# Mutations in a minibinder against archaeal elongation factor 1-beta

## The starting design

The starting design was a 90-residue minibinder modelled against elongation factor 1-beta from Archaea.

Target sequence: MATVGVIIQVVPGSPDADFDKISEECSKLIKAFAETERVDVKLEPMAFGLKAIKLLFLMEEEKGDLEPLEEQLKKVEGVQNAETIDVRRTIG

Starting binder sequence: SMKEEEVPGMSLREIEARRRRIIEENRGRNVVIMFITKKRIYAYLAVKGRLLEALRAKYSEDFAQMLIRNVMEYVRGYPNVEWIIFREKQ

A model of the two together, with the target as the first chain:
Amino acid sequence: MATVGVIIQVVPGSPDADFDKISEECSKLIKAFAETERVDVKLEPMAFGLKAIKLLFLMEEEKGDLEPLEEQLKKVEGVQNAETIDVRRTIG
Amino acid sequence: SMKEEEVPGMSLREIEARRRRIIEENRGRNVVIMFITKKRIYAYLAVKGRLLEALRAKYSEDFAQMLIRNVMEYVRGYPNVEWIIFREKQ
Repeated sequence: MATVGVIIQVVPGSPDADFDKISEECSKLIKAFAETERVDVKLEPMAFGLKAIKLLFLMEEEKGDLEPLEEQLKKVEGVQNAETIDVRRTIG
Repeated sequence: SMKEEEVPGMSLREIEARRRRIIEENRGRNVVIMFITKKRIYAYLAVKGRLLEALRAKYSEDFAQMLIRNVMEYVRGYPNVEWIIFREKQ
């Protein structure tokens, strides 16, 4: 059994976006995809007054390609971009 | 003023070298530099030769257009900002 740690970066389309609502909706999608109850959320400055939402979670490596999850996240209202920026094996 | 140029594909190394050269050549000015490639968008603000803002993100045309609008609003606080945009050829 191999668990991976994943960081997905979500970029809202406006500095005035509702970051809490976006984070909540993205977390729900991630929890369903990764079958986890824990998603850590960090709001970080990006550039030009934009902020990024980093969503950190664990999942089993067998769950495979993250591209479908990224596409779901892009469909969340207010999201302009979603990208997996880190995948690391934890305890294997 | 805004200058846009189509370029062949550039590696990250080439993008960084061109960014550094443009900033050096424009030490007396304020400049926004953007590279819009098939995979990524890079955006920079340099004020009188000092790099103040840098962004790297996955490309989508919707994001590129949003970023241009956001940067336009962001730089309204700086005088005489020159824009230089490189867009990868299709």

All structures and binding effects described here were computed, and none was measured.

The binder met the target with its third and fourth strands and second helix. Its A43, L45, E53, L55, V71 and Y74 surrounded the target's loop residue F48, whose backbone formed hydrogen bonds with binder E53 and N70. Binder F63 and M66 covered a patch comprising target V11, G13, L50, Q80 and N81. Salt bridges joined binder R40 to target E83 and binder K58 to target E70.

## Round 1: L to F at position 55

Binder L55, in the fourth strand, rested against target M46, A47 and F48. With F in its place, the predicted binding verdict was neutral, and the starting design remained the current lead.

The ring reached the same residues, while binder E53 gained contact with target A47 and binder M66 lost target L50. Either hydrophobic side chain apparently covered this surface adequately.

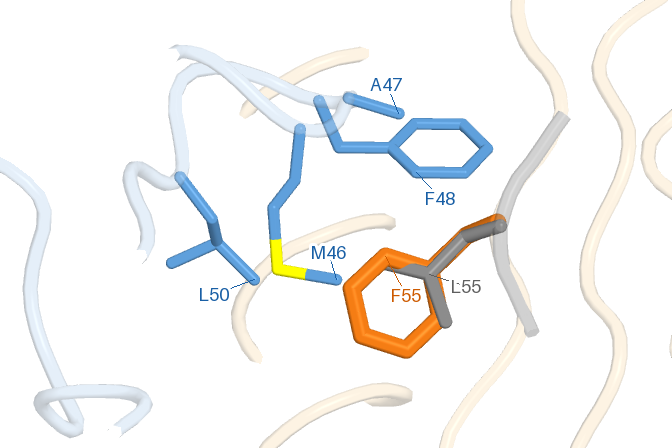
L to F at position 55 near target M46, A47, F48 and L50, with the old side chain gray, the new one orange and target residues blue. These views use one predicted model apiece and draw its polar contacts as dashes; the text follows the consensus of the predictions, so the two can differ.

## Round 2: M to F at position 34

Binder M34, in the second strand, had no lasting contact with the target. Against the current lead, mutation to F was predicted to give a better binder, and it was carried forward.

F34 also stayed clear of the target, so contacts did not explain the gain. A rigid aromatic side chain may have steadied the binder's own fold.

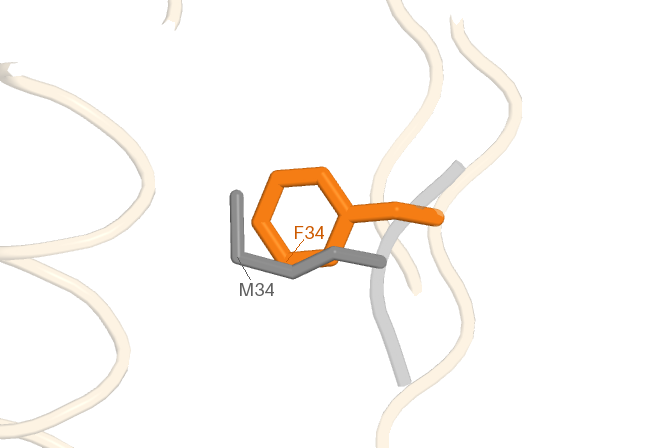
M to F at position 34, with no target residue near enough to draw.

## Round 3: M to H at position 66

In the current lead, binder M66 extended from the second helix to target L50 and Q80. Modelled binding by the H variant resembled that of the lead, which was retained.

H66 kept Q80 and touched target G13 instead of L50. The flat ring's fit against the glycine may have offset the lost hydrophobic contact.

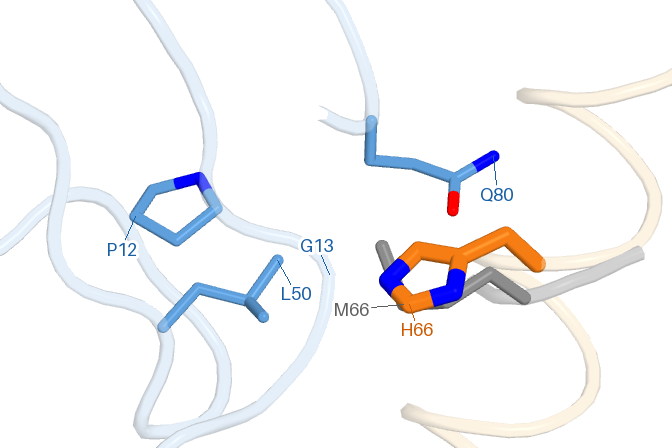
M to H at position 66 beside target P12, G13, L50 and Q80.

## Round 4: A to R at position 54

Binder A54, in the fourth strand, only grazed target M46 and A47. Mutation to R was expected to make binding neither stronger nor weaker, and it was not kept.

R54 brushed those residues and target F48, while binder M66 lost target L50. The arginine formed no salt bridge with the target, suggesting that its charge had little to offer here.

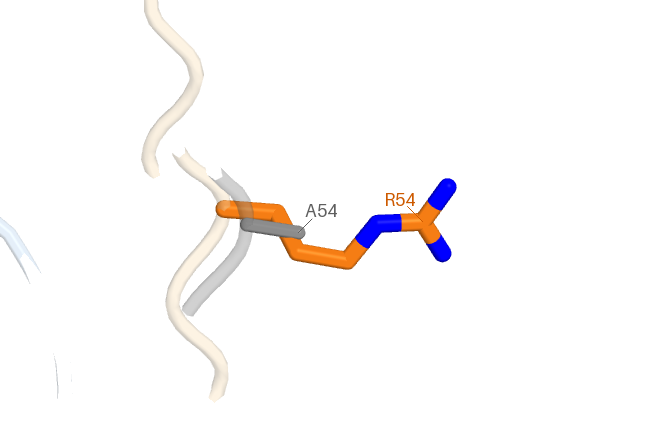
A to R at position 54, with the target too distant to be drawn.

## Round 5: R to A at position 19 and V to A at position 71

Binder R19, in the first helix, lay away from the interface, whereas V71, in the second, touched target F48. For the paired alanine mutations, the computed binding verdict was neutral, and the current lead stood.

A19 remained out of contact and A71 still reached F48, although binder K58 lost its backbone hydrogen bond to target N81. A methyl group seemed sufficient at position 71, at least in this pairing.

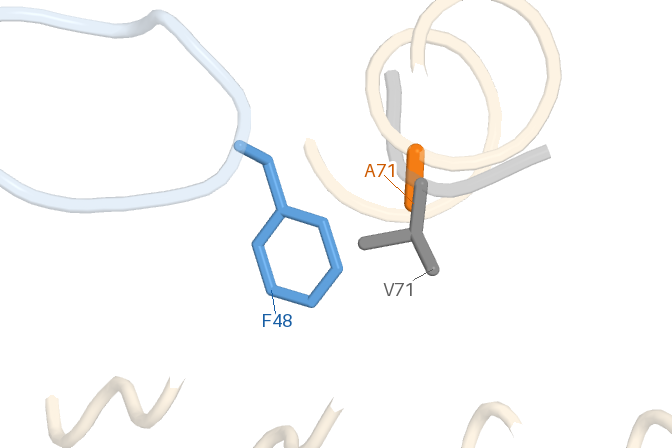
V to A at position 71 next to target F48.

## Round 6: D to E at position 62

Binder D62, in the second helix, made only glancing contact with target Q80. Mutation to E was predicted to leave binding essentially unchanged from the current lead, and it was not adopted in this round.

E62 met Q80 just as lightly. Lengthening the side chain while preserving its charge probably mattered little at the interface rim.

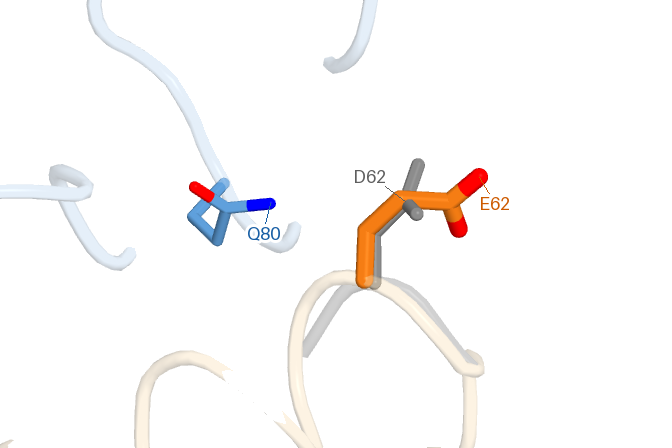
D to E at position 62 near target Q80.

## Round 7: M to L at position 66

Binder M66 lay against target L50 and Q80. Predicted binding by the L variant trailed that of the current lead, and the mutation was discarded.

Like histidine, leucine retained Q80 and exchanged L50 for target G13, so the contacts alone did not account for the different outcomes. Its branched shape may have fitted less well than a flexible methionine or a flat ring.

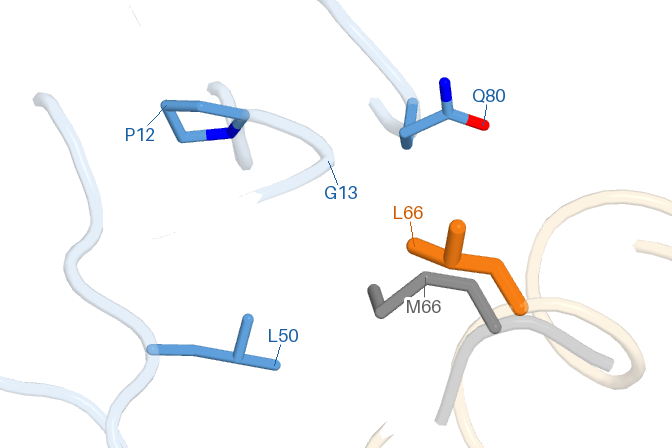
M to L at position 66 among target P12, G13, L50 and Q80.

## Round 8: K to R at position 58 and Y to M at position 74

Binder K58, in the fourth strand, formed a salt bridge with target E70 and backbone hydrogen bonds with target N81 and E83. It also leaned on E83 and lay near the like charge of target K74. Binder Y74, in the second helix, touched target F48. Together, the mutations to R and M were expected to make binding much weaker, and neither was kept.

R58 formed a salt bridge with E83 but lost E70 and the backbone bonds. Binder R40 lost its own bridge to E83, and binder F63 lost N81. M74 still touched F48. The disrupted polar network and the missing aromatic ring were both plausible causes, and this round could not separate them.

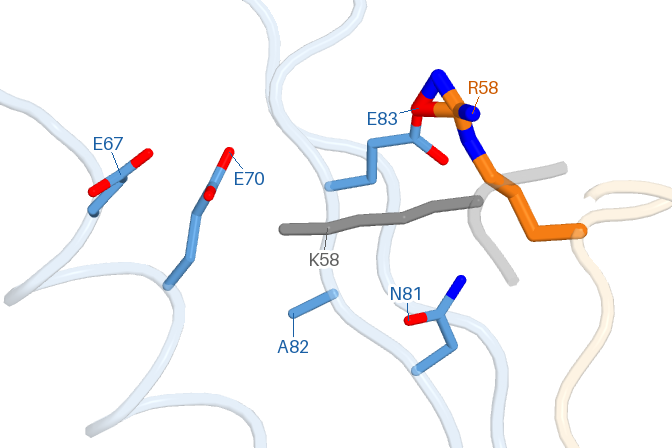
K to R at position 58 with target E67, E70, N81, A82 and E83.

## Round 9: D to L at position 62

Binder D62 sat at the rim, just within reach of target Q80. For mutation to L, the predicted binding verdict was strongly unfavorable, so the current lead was retained.

L62 likewise only skimmed Q80, leaving the loss unexplained by contacts. Since glutamate had been tolerated, this position may need an acidic or polar group, perhaps for solvation or helix stability.

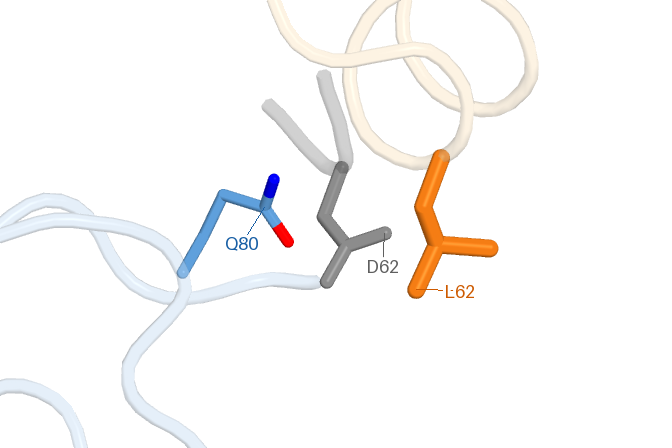
D to L at position 62 near target Q80.

## Round 10: E to W at position 53

Binder E53, in the fourth strand, lay against target F48 and hydrogen-bonded to its backbone. Against the current lead, mutation to W was predicted to give a poorer binder, and it was dropped.

W53 touched target A47 and F48 but lacked the hydrogen bond. The extra nonpolar surface apparently could not replace a carboxylate anchoring the loop backbone.

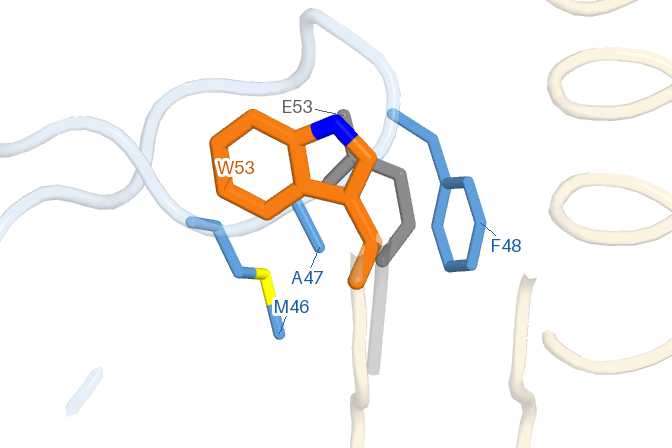
E to W at position 53 beside target M46, A47 and F48.

## Round 11: A to Y at position 43

Binder A43, in the third strand, directly contacted target F48. Computed binding by the Y variant fell far behind that of the current lead, which stayed in place.

The variant could not be positioned reliably on the target, so its contacts were unknown. The tyrosine probably crowded the space that a small alanine left for F48.

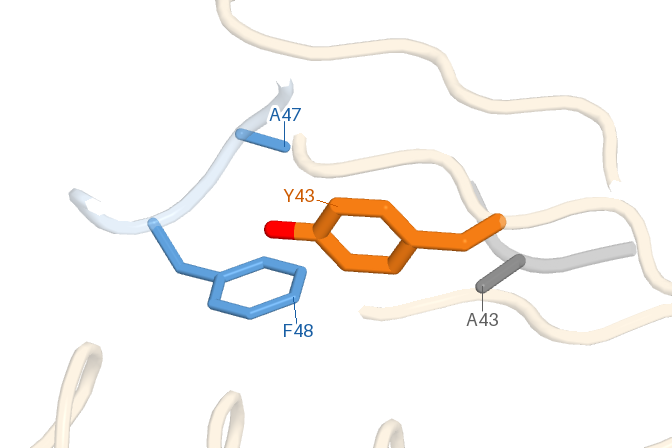
A to Y at position 43 with target A47 and F48.

## Round 12: M to Y at position 66 and N to Y at position 70

Binder M66 touched target L50 and Q80. One helical turn away, binder N70 touched L50 and hydrogen-bonded to the target F48 backbone. The two tyrosines were expected to make binding neither stronger nor weaker, and they were not retained.

Y66 lay against target G13 and Q80 and hydrogen-bonded to the G13 backbone. Y70 preserved the F48 bond and contacted target P15, F48 and L50. Binder K58 moved away from target K74 but lost its backbone bond to target N81. Gains and losses may have cancelled.

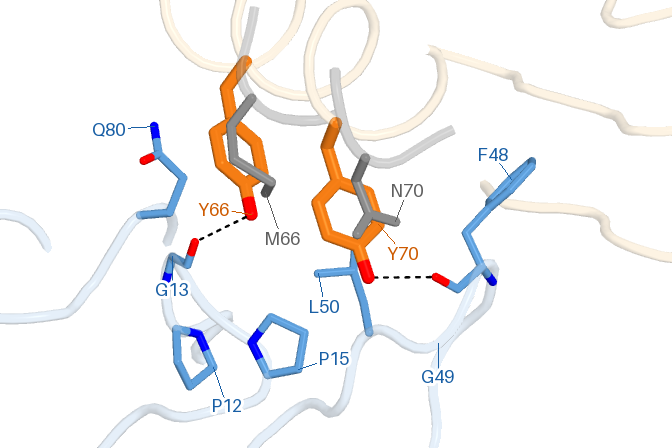
M to Y at position 66 and N to Y at position 70 with target P12, G13, P15, F48, G49, L50 and Q80.

## Round 13: D to E at position 62 and N to Q at position 70

Binder D62 grazed target Q80, while binder N70 contacted target L50 and bonded to the F48 backbone. With both side chains lengthened, the predicted binding verdict was favorable, and this variant became the current lead.

E62 remained peripheral. Q70 kept the hydrogen bond and L50 while also reaching target P15. Binder K58 no longer lay near target K74, and binder M66 lost L50. Because E62 alone had been neutral, the longer amide at position 70 probably supplied the gain, alone or in concert with it.

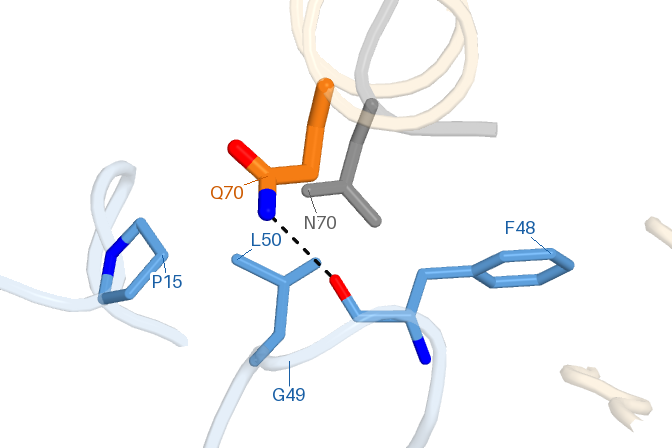
N to Q at position 70 beside target P15, F48, G49 and L50.

## Round 14: Q to N at position 70 and Y to I at position 74

Binder Q70 touched target P15 and L50 and bonded to the F48 backbone, and binder Y74 rested on F48. Against the current lead, the mutations to N and I were predicted to give a much poorer binder, and both were discarded.

N70 retained only the hydrogen bond. I74 still touched F48, which binder L67 now also reached. Reversing the glutamine mutation likely cost something, and losing the aromatic ring may have added to it, although position 74 was never mutated alone.

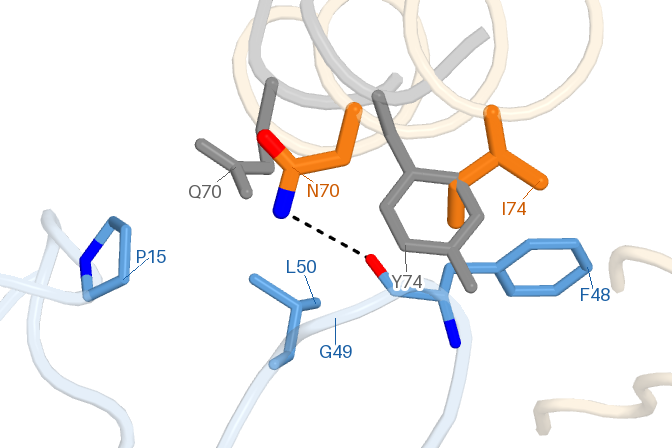
Q to N at position 70 and Y to I at position 74 with target P15, F48, G49 and L50.

## Round 15: M to F at position 66

In the current lead, binder M66 contacted target G13 and Q80. Modelled binding by the F variant surpassed that of the lead, and the mutation was carried forward.

F66 spanned G13, L50 and Q80, and binder Y74 gained target G49. Binder Q70 lost target P15, and binder K58 lost its backbone bond to target N81. A broad, flat, nonpolar ring seemed to cover this patch better than methionine, histidine or leucine had.

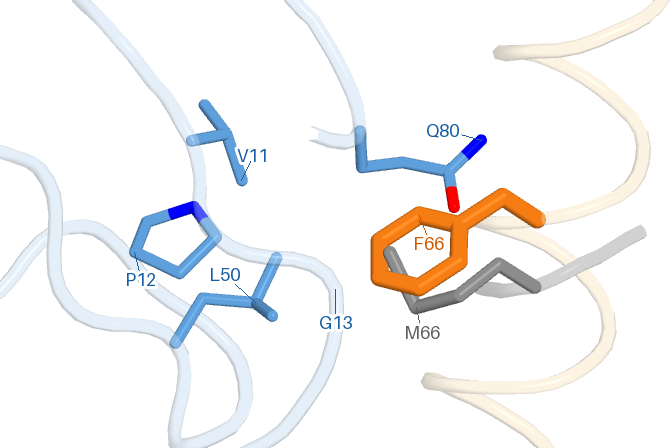
M to F at position 66 among target V11, P12, G13, L50 and Q80.

## Round 16: F to Q at position 66

Binder F66 lay across target G13, L50 and Q80. Mutation to Q was expected to make binding far weaker, and the current lead was kept.

No dependable bound arrangement emerged. Unlike the other side chains tried here, glutamine offered neither a ring nor a hydrophobic tip, which may have left the patch poorly covered.

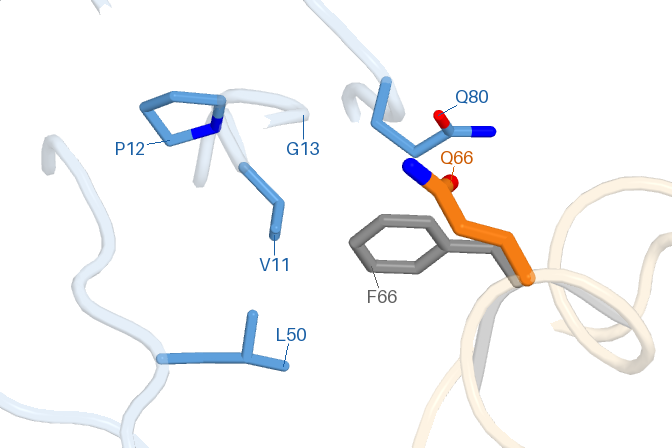
F to Q at position 66, overlaid on the earlier design's pose, with target V11, P12, G13, L50 and Q80.

## The final design

The best design came from round 15 and carried M to F at positions 34 and 66, D to E at position 62, and N to Q at position 70. Its interface was modelled with confidence, and its predicted binding was far better than that of the starting design.

Final binder sequence: SMKEEEVPGMSLREIEARRRRIIEENRGRNVVIFFITKKRIYAYLAVKGRLLEALRAKYSEEFAQFLIRQVMEYVRGYPNVEWIIFREKQ

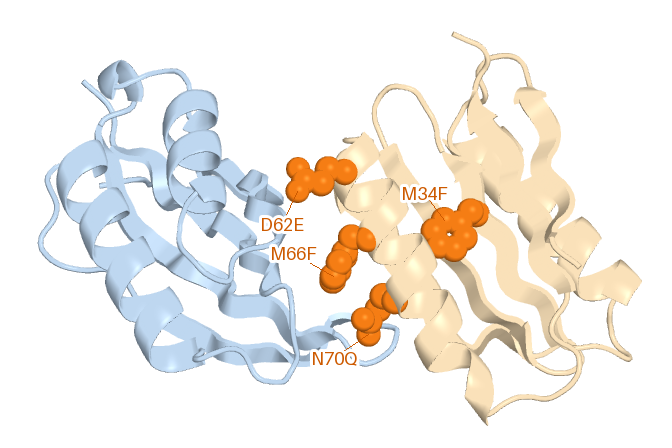
The final complex, with the target pale blue, the binder pale orange and the side chains that differ from the start as orange spheres.

## What this target wants from a binder

The predictions favored enclosing target F48 with a small residue at binder position 43 and hydrophobic side chains at 45, 55 and 71, with some latitude in size at the last two. Tyrosine appeared preferable at 74, though the evidence came only from paired mutations. Binder E53 and Q70 supplied hydrogen bonds to the F48 backbone.

At the neighboring patch, the predictions favored phenylalanine at binder position 66 over target G13, L50 and Q80, alongside the untested binder F63. They also supported keeping binder K58 by target E70 and E83, an acidic residue at 62, and phenylalanine at 34, away from the interface.

They argued against tyrosine at binder position 43, tryptophan at 53, leucine at 62, leucine or glutamine at 66, and arginine at 58 combined with methionine at 74.